# Recognizing a charged helical surface on a DUF86 protein

A surface rich in charged side chains poses a particular problem for a binder. Water already solvates these groups well, so any that are buried need a replacement partner, at the right distance and angle. The site considered here, on a bacterial DUF86 domain-containing protein, is largely helical and mixes basic, acidic and nonpolar residues.

Target sequence: MNKQEVITYKLQPALVECEQHQRRLHSAWVEAKDFSYWTSDAQELNDDQVRTLDQLLFRFGKLQDAIGSRLLPATLQLVEEWQEHEPFLDKLNRAEKLGMLPSAQQWQMLRELRNQTAHEYPDQPERVKANLRRLLEQVPILEAAYRQLEDWARERIRTK

Starting design, a 64-residue minibinder: VTFDELYYLASQAAQSPNPEVREGGEDQMDAISFVEDPIDDPGVRRGLMRAILEVLLRLLRRDQ

Co-folded model of the target and the binder:
């Protein structure tokens, strides 16, 4: 696949997908960050708040998945740094070295947090709340990593 | 049809100035991701991919 085909069939579709996930993630985050649920020990979530937090968790996972499975691989292919049989951690480390991501370790910690938050603990409501609060606090970190990769990729489309 | 081809078509629909086509394209990008990751049965996967393709082709035709 030549560079123009990578741009057309892999990179630009990945950018469109990530933009959708980021936009919906940010919208849910703006609503969720102000819930009294975070500051009240007796507060339960109402149905609208549950829907907002579900969207937050879903879009957090989808944005991270789309970056790892599509945007990052396509960007590495564009600059001929893609190595087919390389472990994913090595791809992350190379992306960090090239300035595509701020930190490979931070990326993996975000992934672990998302997995912990999606794991249900029905008899431990304070653990669920603590995980959700932690996820909420990490949304700006995920969004910053996305913007860094997006800007890097778009600059390379313009200057190839 | 491949997943790359489905994502490409969905991305075209999602960039449409027509809100119905744009929202449809975004919905199909979500649908593609569900087919790609959790479905183990290859026949069910292929059937769902074909259904997604048919929706995308109708959306893109409305844009012309």

All structures and binding effects described here come from computation, not experiment. Each candidate carries several mutations and is compared with the parent, the best design so far. Target residues are labeled as such in the text; all others belong to the binder.

## 1. Positions 11, 30 and 34

The mutations modeled here are S11E/D30E/F34M, and they appear to impair binding severely. In the parent, S11 on helix 1 rests against target P13 and V16. On helix 2, D30 hydrogen-bonds to target Q20 and forms a salt bridge with target R59, while F34 lies against target F58. The candidate has no reliable pose. A charge beside nonpolar residues and a lengthened acid are both plausible liabilities.

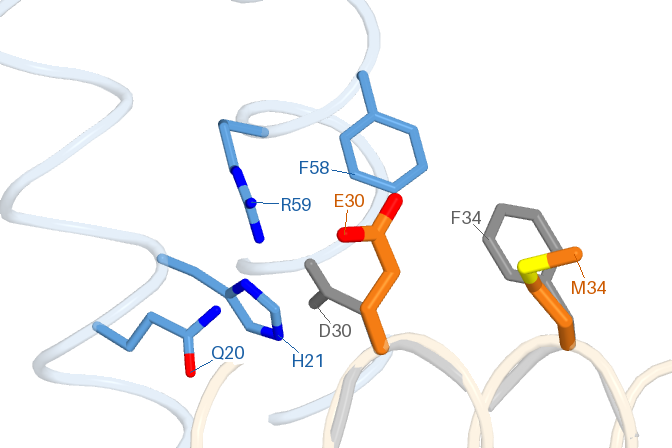
D30E and F34M overlaid on the parent's pose near target Q20, F58 and R59, with old side chains gray, new ones orange and target residues blue. The close-ups each come from a single predicted structure, whose polar contacts are dashed; the text goes by what most predictions agree on, which may be fewer bonds.

## 2. Positions 11, 22 and 45

Predicted binding after S11A/R22K/R45K is improved. A11 keeps the contact with target P13 and V16; alanine lacks serine's hydroxyl and favors a helix, which may suit this nonpolar spot. R22 has no persistent contact, whereas K22 approaches the like charge of target R23, hardly an obvious benefit. Position 45, on helix 3, has no lasting contact in either form. Credit cannot be divided, and all three mutations pass into the new parent.

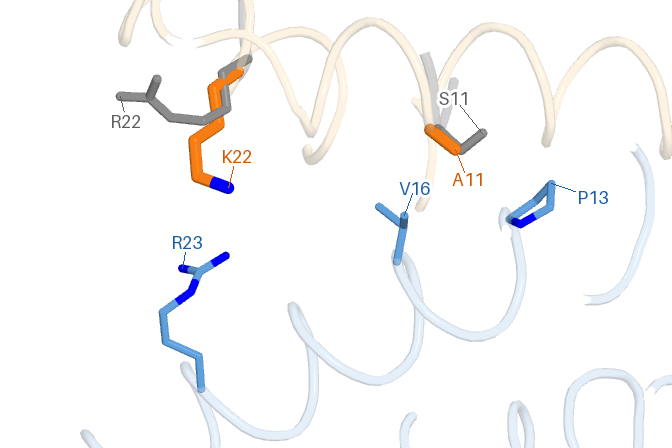
S11A and R22K with target P13, V16 and R23.

## 3. Positions 8, 15 and 30

The Y8S/Q15M/D30E form is predicted to perform far worse than the parent. On the parent's helix 1, Y8 covers target T8 and Y9, and Q15 touches target V16. No dependable pose emerges for the candidate. Serine gives up the aromatic surface, and glutamate, though still acidic, may overreach the site that D30 occupies by target Q20 and R59.

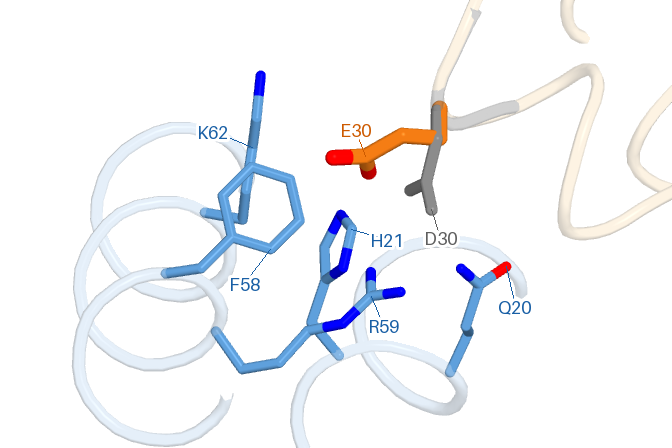
D30E overlaid on the parent's pose near target Q20, R59 and K62.

## 4. Positions 7 and 33

The binder is changed by Y7R/S33E, and a large computed impairment follows. Y7 lies against target R70 and hydrogen-bonds to it; R7 stays in contact but sets cation against cation. E33 exchanges the serine's hydrogen bond to target K62 for salt bridges with target K62 and R70, yet also nears the acidic target E17. E36 loses its salt bridge to target R70. The new ion pairs apparently fail to repay the repulsions and losses.

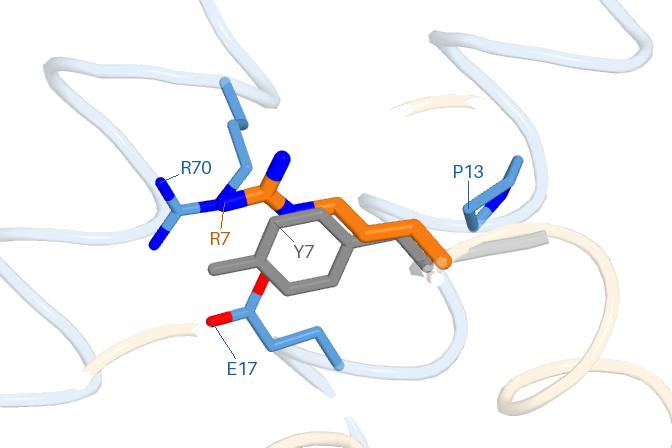
Y7R with target P13, E17 and R70.

## 5. Positions 29 and 34

When M29S/F34I is modeled, the complex is greatly destabilized. The parent's M29, on helix 2, packs against target V16 and E17, and F34 meets target F58. The candidate cannot be placed with confidence. Serine removes most of a nonpolar side chain, and β-branched isoleucine replaces an aromatic ring with a poorer helix former, so either could contribute.

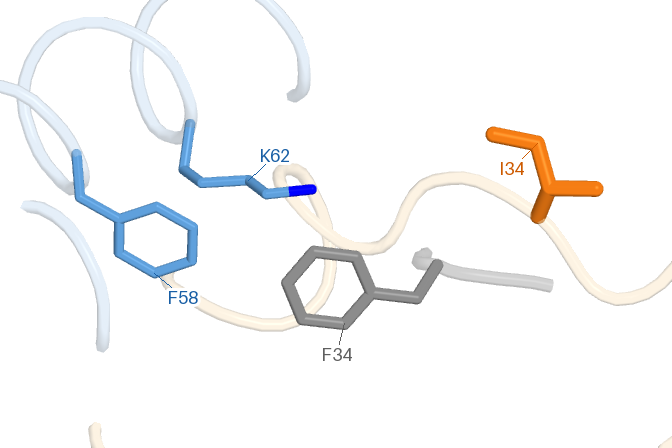
F34I overlaid on the parent's pose near target F58 and K62.

## 6. Positions 30 and 33

If D30Q/S33Q is tested, it is expected to come out far behind the parent. D30 and S33 sit a helical turn apart, offering short polar groups to target Q20, R59 and K62. Glutamine can also form hydrogen bonds, but it is longer and cannot supply a salt bridge to target R59. The modeled pose is too uncertain to show new contacts.

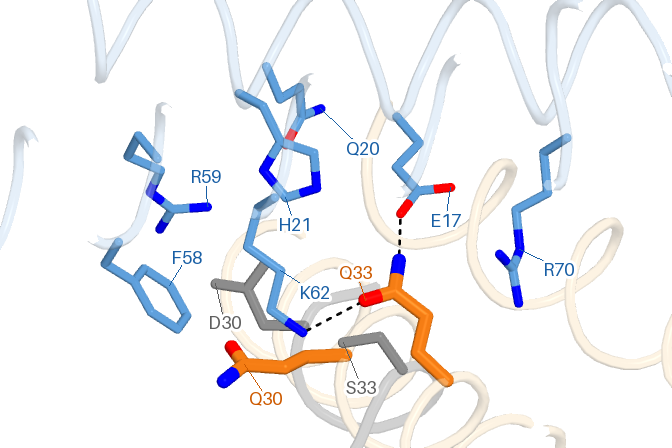
D30Q and S33Q with target Q20, R59 and K62.

## 7. Positions 15 and 36

Modeled next is Q15W/E36R, which appears to weaken binding greatly. W15 touches target V16 just as glutamine does, gaining no new partner for its bulk. On helix 2, the salt bridge from E36 to target R70 becomes a close approach of positive charges. That reversal is the more visible defect, although the tryptophan may share responsibility.

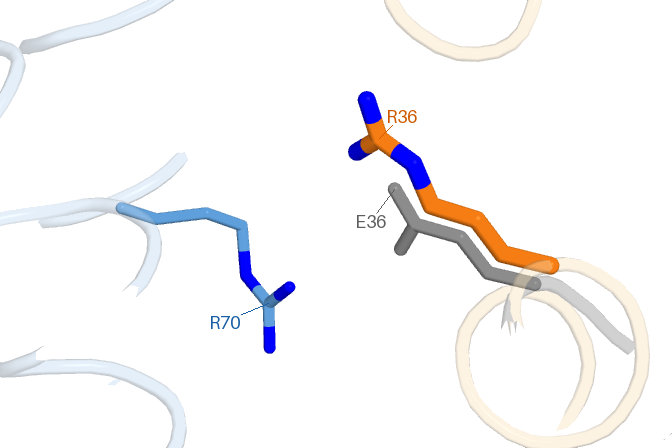
E36R with target R70.

## 8. Positions 4 and 22

With D4N/K22Y, predicted binding is sharply reduced. D4, early in helix 1, pairs with target K10; asparagine preserves its shape but removes its charge. Tyrosine on helix 2 would relieve the like-charge approach of K22 to target R23, but adds bulk. With no credible pose, the lost ion pair is only a possible explanation.

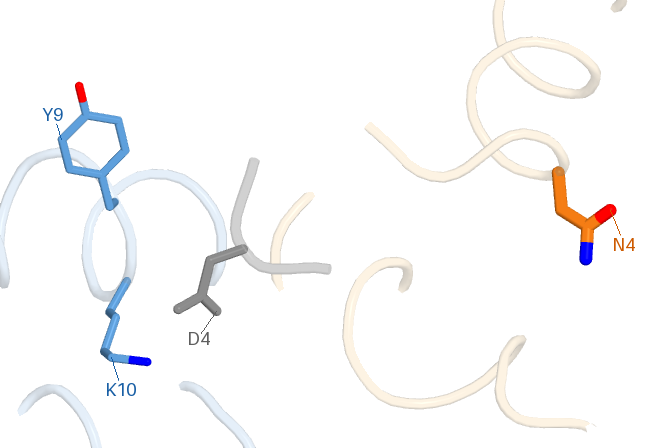
D4N overlaid on the parent's pose near target Y9 and K10.

## 9. Positions 8, 11 and 15

In the computed comparison, the Y8H/A11G/Q15A form performs far worse than the parent. All three side chains shrink along the face of helix 1 that meets target T8, Y9, P13 and V16, and glycine also makes a helix costlier to form. The binder finds no well-defined placement, consistent with a need for this stretch of packing.

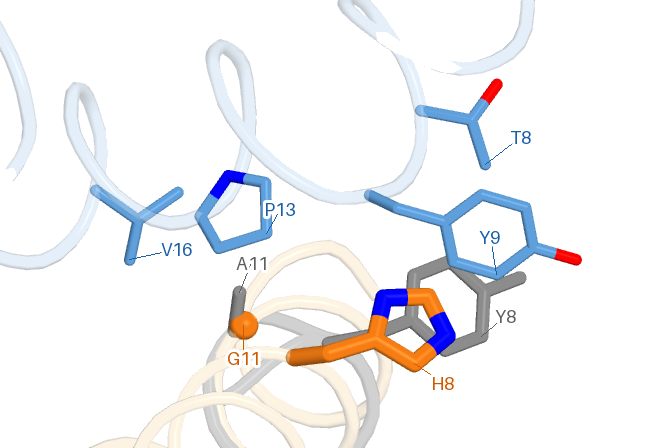
Y8H and A11G with target T8, Y9, P13 and V16.

## 10. Positions 7, 15 and 43

Y7R/Q15K/G43E is introduced, and the predicted result is a severe impairment. Arginine again replaces the tyrosine beside target R70, and lysine brings a charge to the position touching target V16. G43, on helix 3, has no regular target contact to lose. The pose is unresolved, but added positive charge on helix 1 may fit these neighbors poorly.

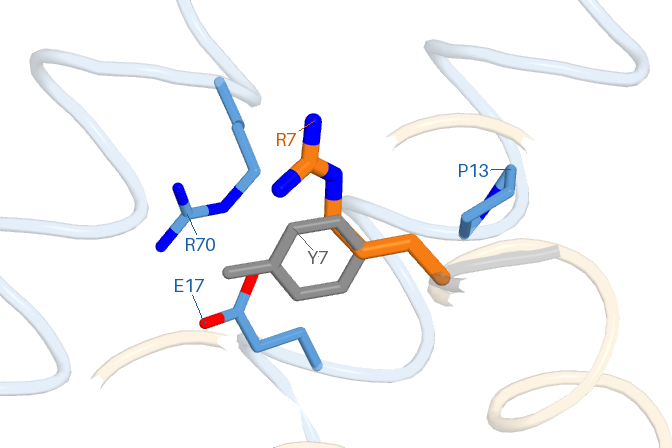
Y7R overlaid on the parent's pose near target P13, E17 and R70.

## 11. Positions 30 and 33

Modeling D30T/S33K leaves the complex strongly destabilized. Threonine removes the charge that pairs with target R59, and lysine replaces the serine hydrogen-bonded to target K62. No trustworthy pose results. Both mutations make helix 2 more positive opposite basic residues, which suggests an electrostatic mismatch.

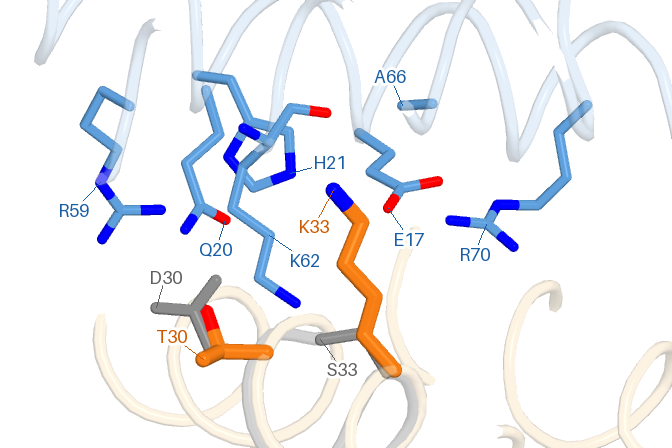
D30T and S33K overlaid on the parent's pose near target Q20, R59 and K62.

## 12. Positions 11 and 30

A test of A11F/D30Y is expected to put it well behind the parent, by a large margin. Aromatic rings replace the methyl group against target P13 and V16 and the carboxylate engaging target Q20 and R59. The model settles on no convincing arrangement. Phenylalanine is nonpolar like its neighbors, but either ring may be too large for its site.

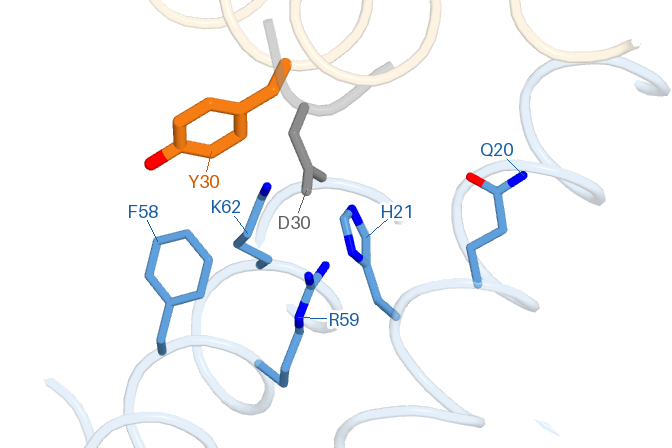
D30Y with target Q20, F58 and R59.

## 13. Positions 8 and 26

The case modeled here is Y8I/E26F, and it appears to impair binding heavily. E26, on helix 2, packs against target Q20 and forms salt bridges with target R23 and R24, despite the nearby target E19. F26 keeps only the packing. I8 retains target Y9 but loses target T8, and the hydrogen bond from Y7 moves from target R70 to target E17. Escaping the acidic neighbor seems poor compensation for these losses.

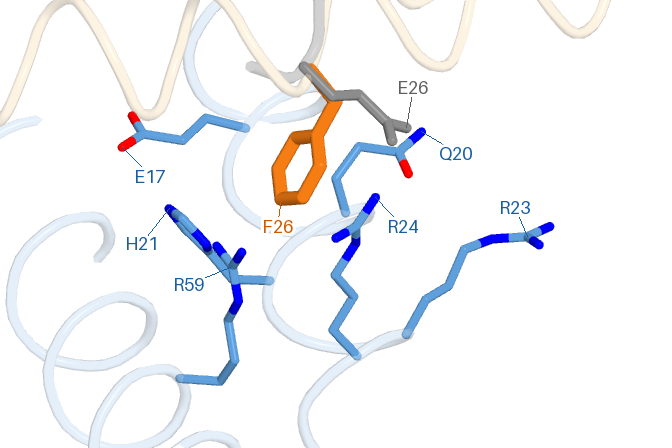
E26F with target Q20, R23 and R24.

## 14. Positions 7 and 26

Binding after Y7N/E26L is predicted to be greatly reduced. N7 only grazes target P13 and R70, while L26 touches target Q20 but cannot pair with the arginines. The disturbance spreads: M29 leaves target V16, and D30 abandons target Q20 and R59 for target K62, coming close to target E17. This suggests that the mutated positions help to hold helix 2 in register.

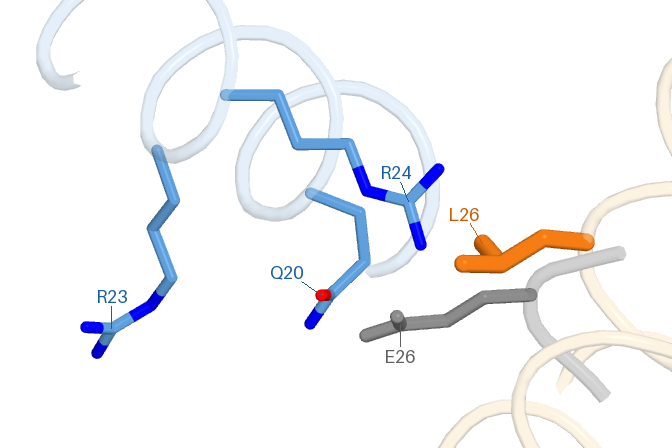
E26L with target Q20, R23 and R24.

## 15. Positions 8 and 26

The Y8H/E26D form is computed to perform worse than the parent. H8 contacts target Y9 but not target T8. D26 keeps target Q20 and the salt bridge to target R23, but no longer reaches target R24. The hydrogen bond from Y7 and the salt bridge from E36 to target R70 also disappear. The decline is milder than with F26 or L26, perhaps because the charge survives, though the accompanying mutations differ.

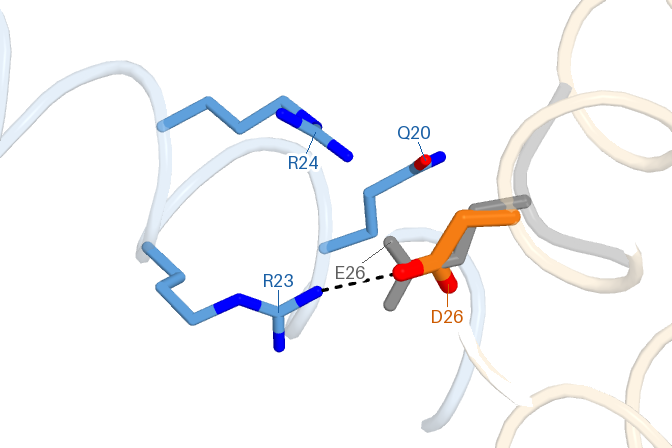
E26D with target Q20, R23 and R24.

## 16. Positions 29 and 37

The binder receives M29L/D37N, and predicted binding is enhanced. L29 stays against target E17 but loses target V16. Loop position 37 has no stable contact as either residue. Y7 loses its hydrogen bond and E36 its salt bridge to target R70, and F34 parts from target F58. The contacts thus do not explain the gain, although leucine's lower flexibility could help. Both mutations are carried into the new parent.

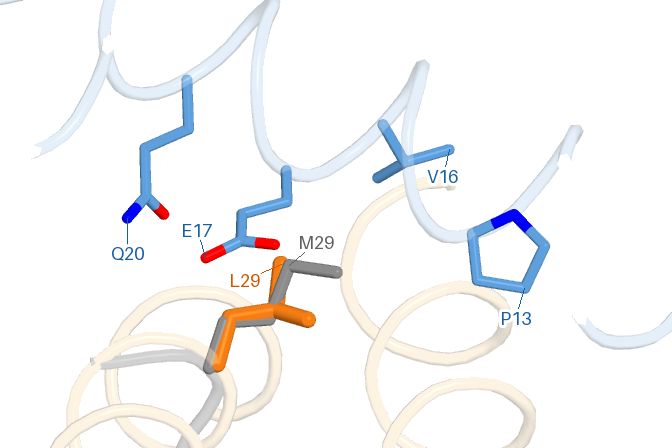
M29L with target V16, E17 and Q20.

## 17. Positions 11, 26 and 33

When A11E/E26D/S33R is modeled, the complex is severely destabilized. The mutations put a charge at the position facing target P13 and V16, shorten the acid that reaches target R23 and R24, and replace the partner of target K62 with a cation. Each could be unfavorable, and no secure pose is available to distinguish them.

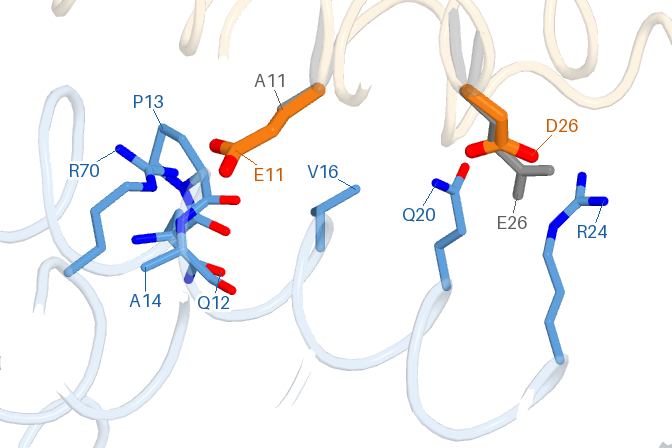
A11E and E26D overlaid on the parent's pose near target P13, V16, Q20 and R24.

## What the target asks of a binder

The best design overall is candidate 16, carrying S11A/R22K/M29L/D37N/R45K. Its interface is modeled with confidence, and it is predicted to bind far better than the starting design.

Final sequence: VTFDELYYLAAQAAQSPNPEVKEGGEDQLDAISFVENPIDDPGVKRGLMRAILEVLLRLLRRDQ

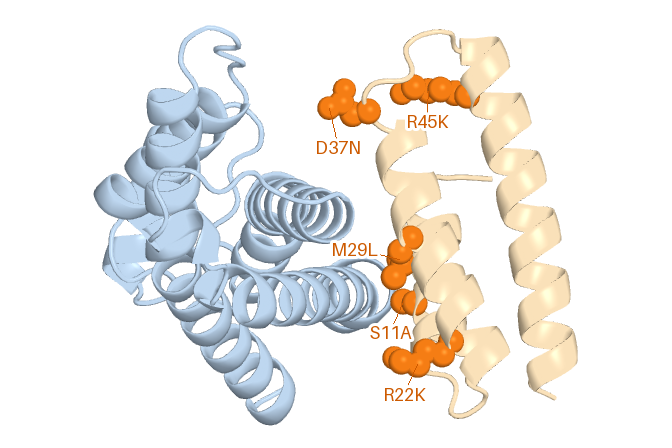
The final complex, with the target pale blue, the binder pale orange and the side chains that differ from the start as orange spheres.

No mutation appears alone, so these preferences are inferences. On helix 1, the predictions favor an acid at position 4 for target K10, tyrosine at 7 against target R70, and tyrosine at 8 over target T8 and Y9. Position 11 suits a small, helix-forming alanine against target P13 and V16, with Q15 continuing that contact.

On helix 2, they favor acids of particular lengths: glutamate at 26 for target R23 and R24, and aspartate at 30 for target Q20 and R59. Between them belongs a nonpolar residue such as L29, against target E17, and beyond them a small hydroxyl at 33 for target K62. The contacts of F34 and E36 appear dispensable, although candidates replacing those residues all fare poorly.

The predictions argue against cations at 7, 33 or 36, opposite target K62 and R70; against charge, bulk or glycine at 11; against smaller side chains at 7 and 8; and against neutralizing or resizing the acids at 26 and 30.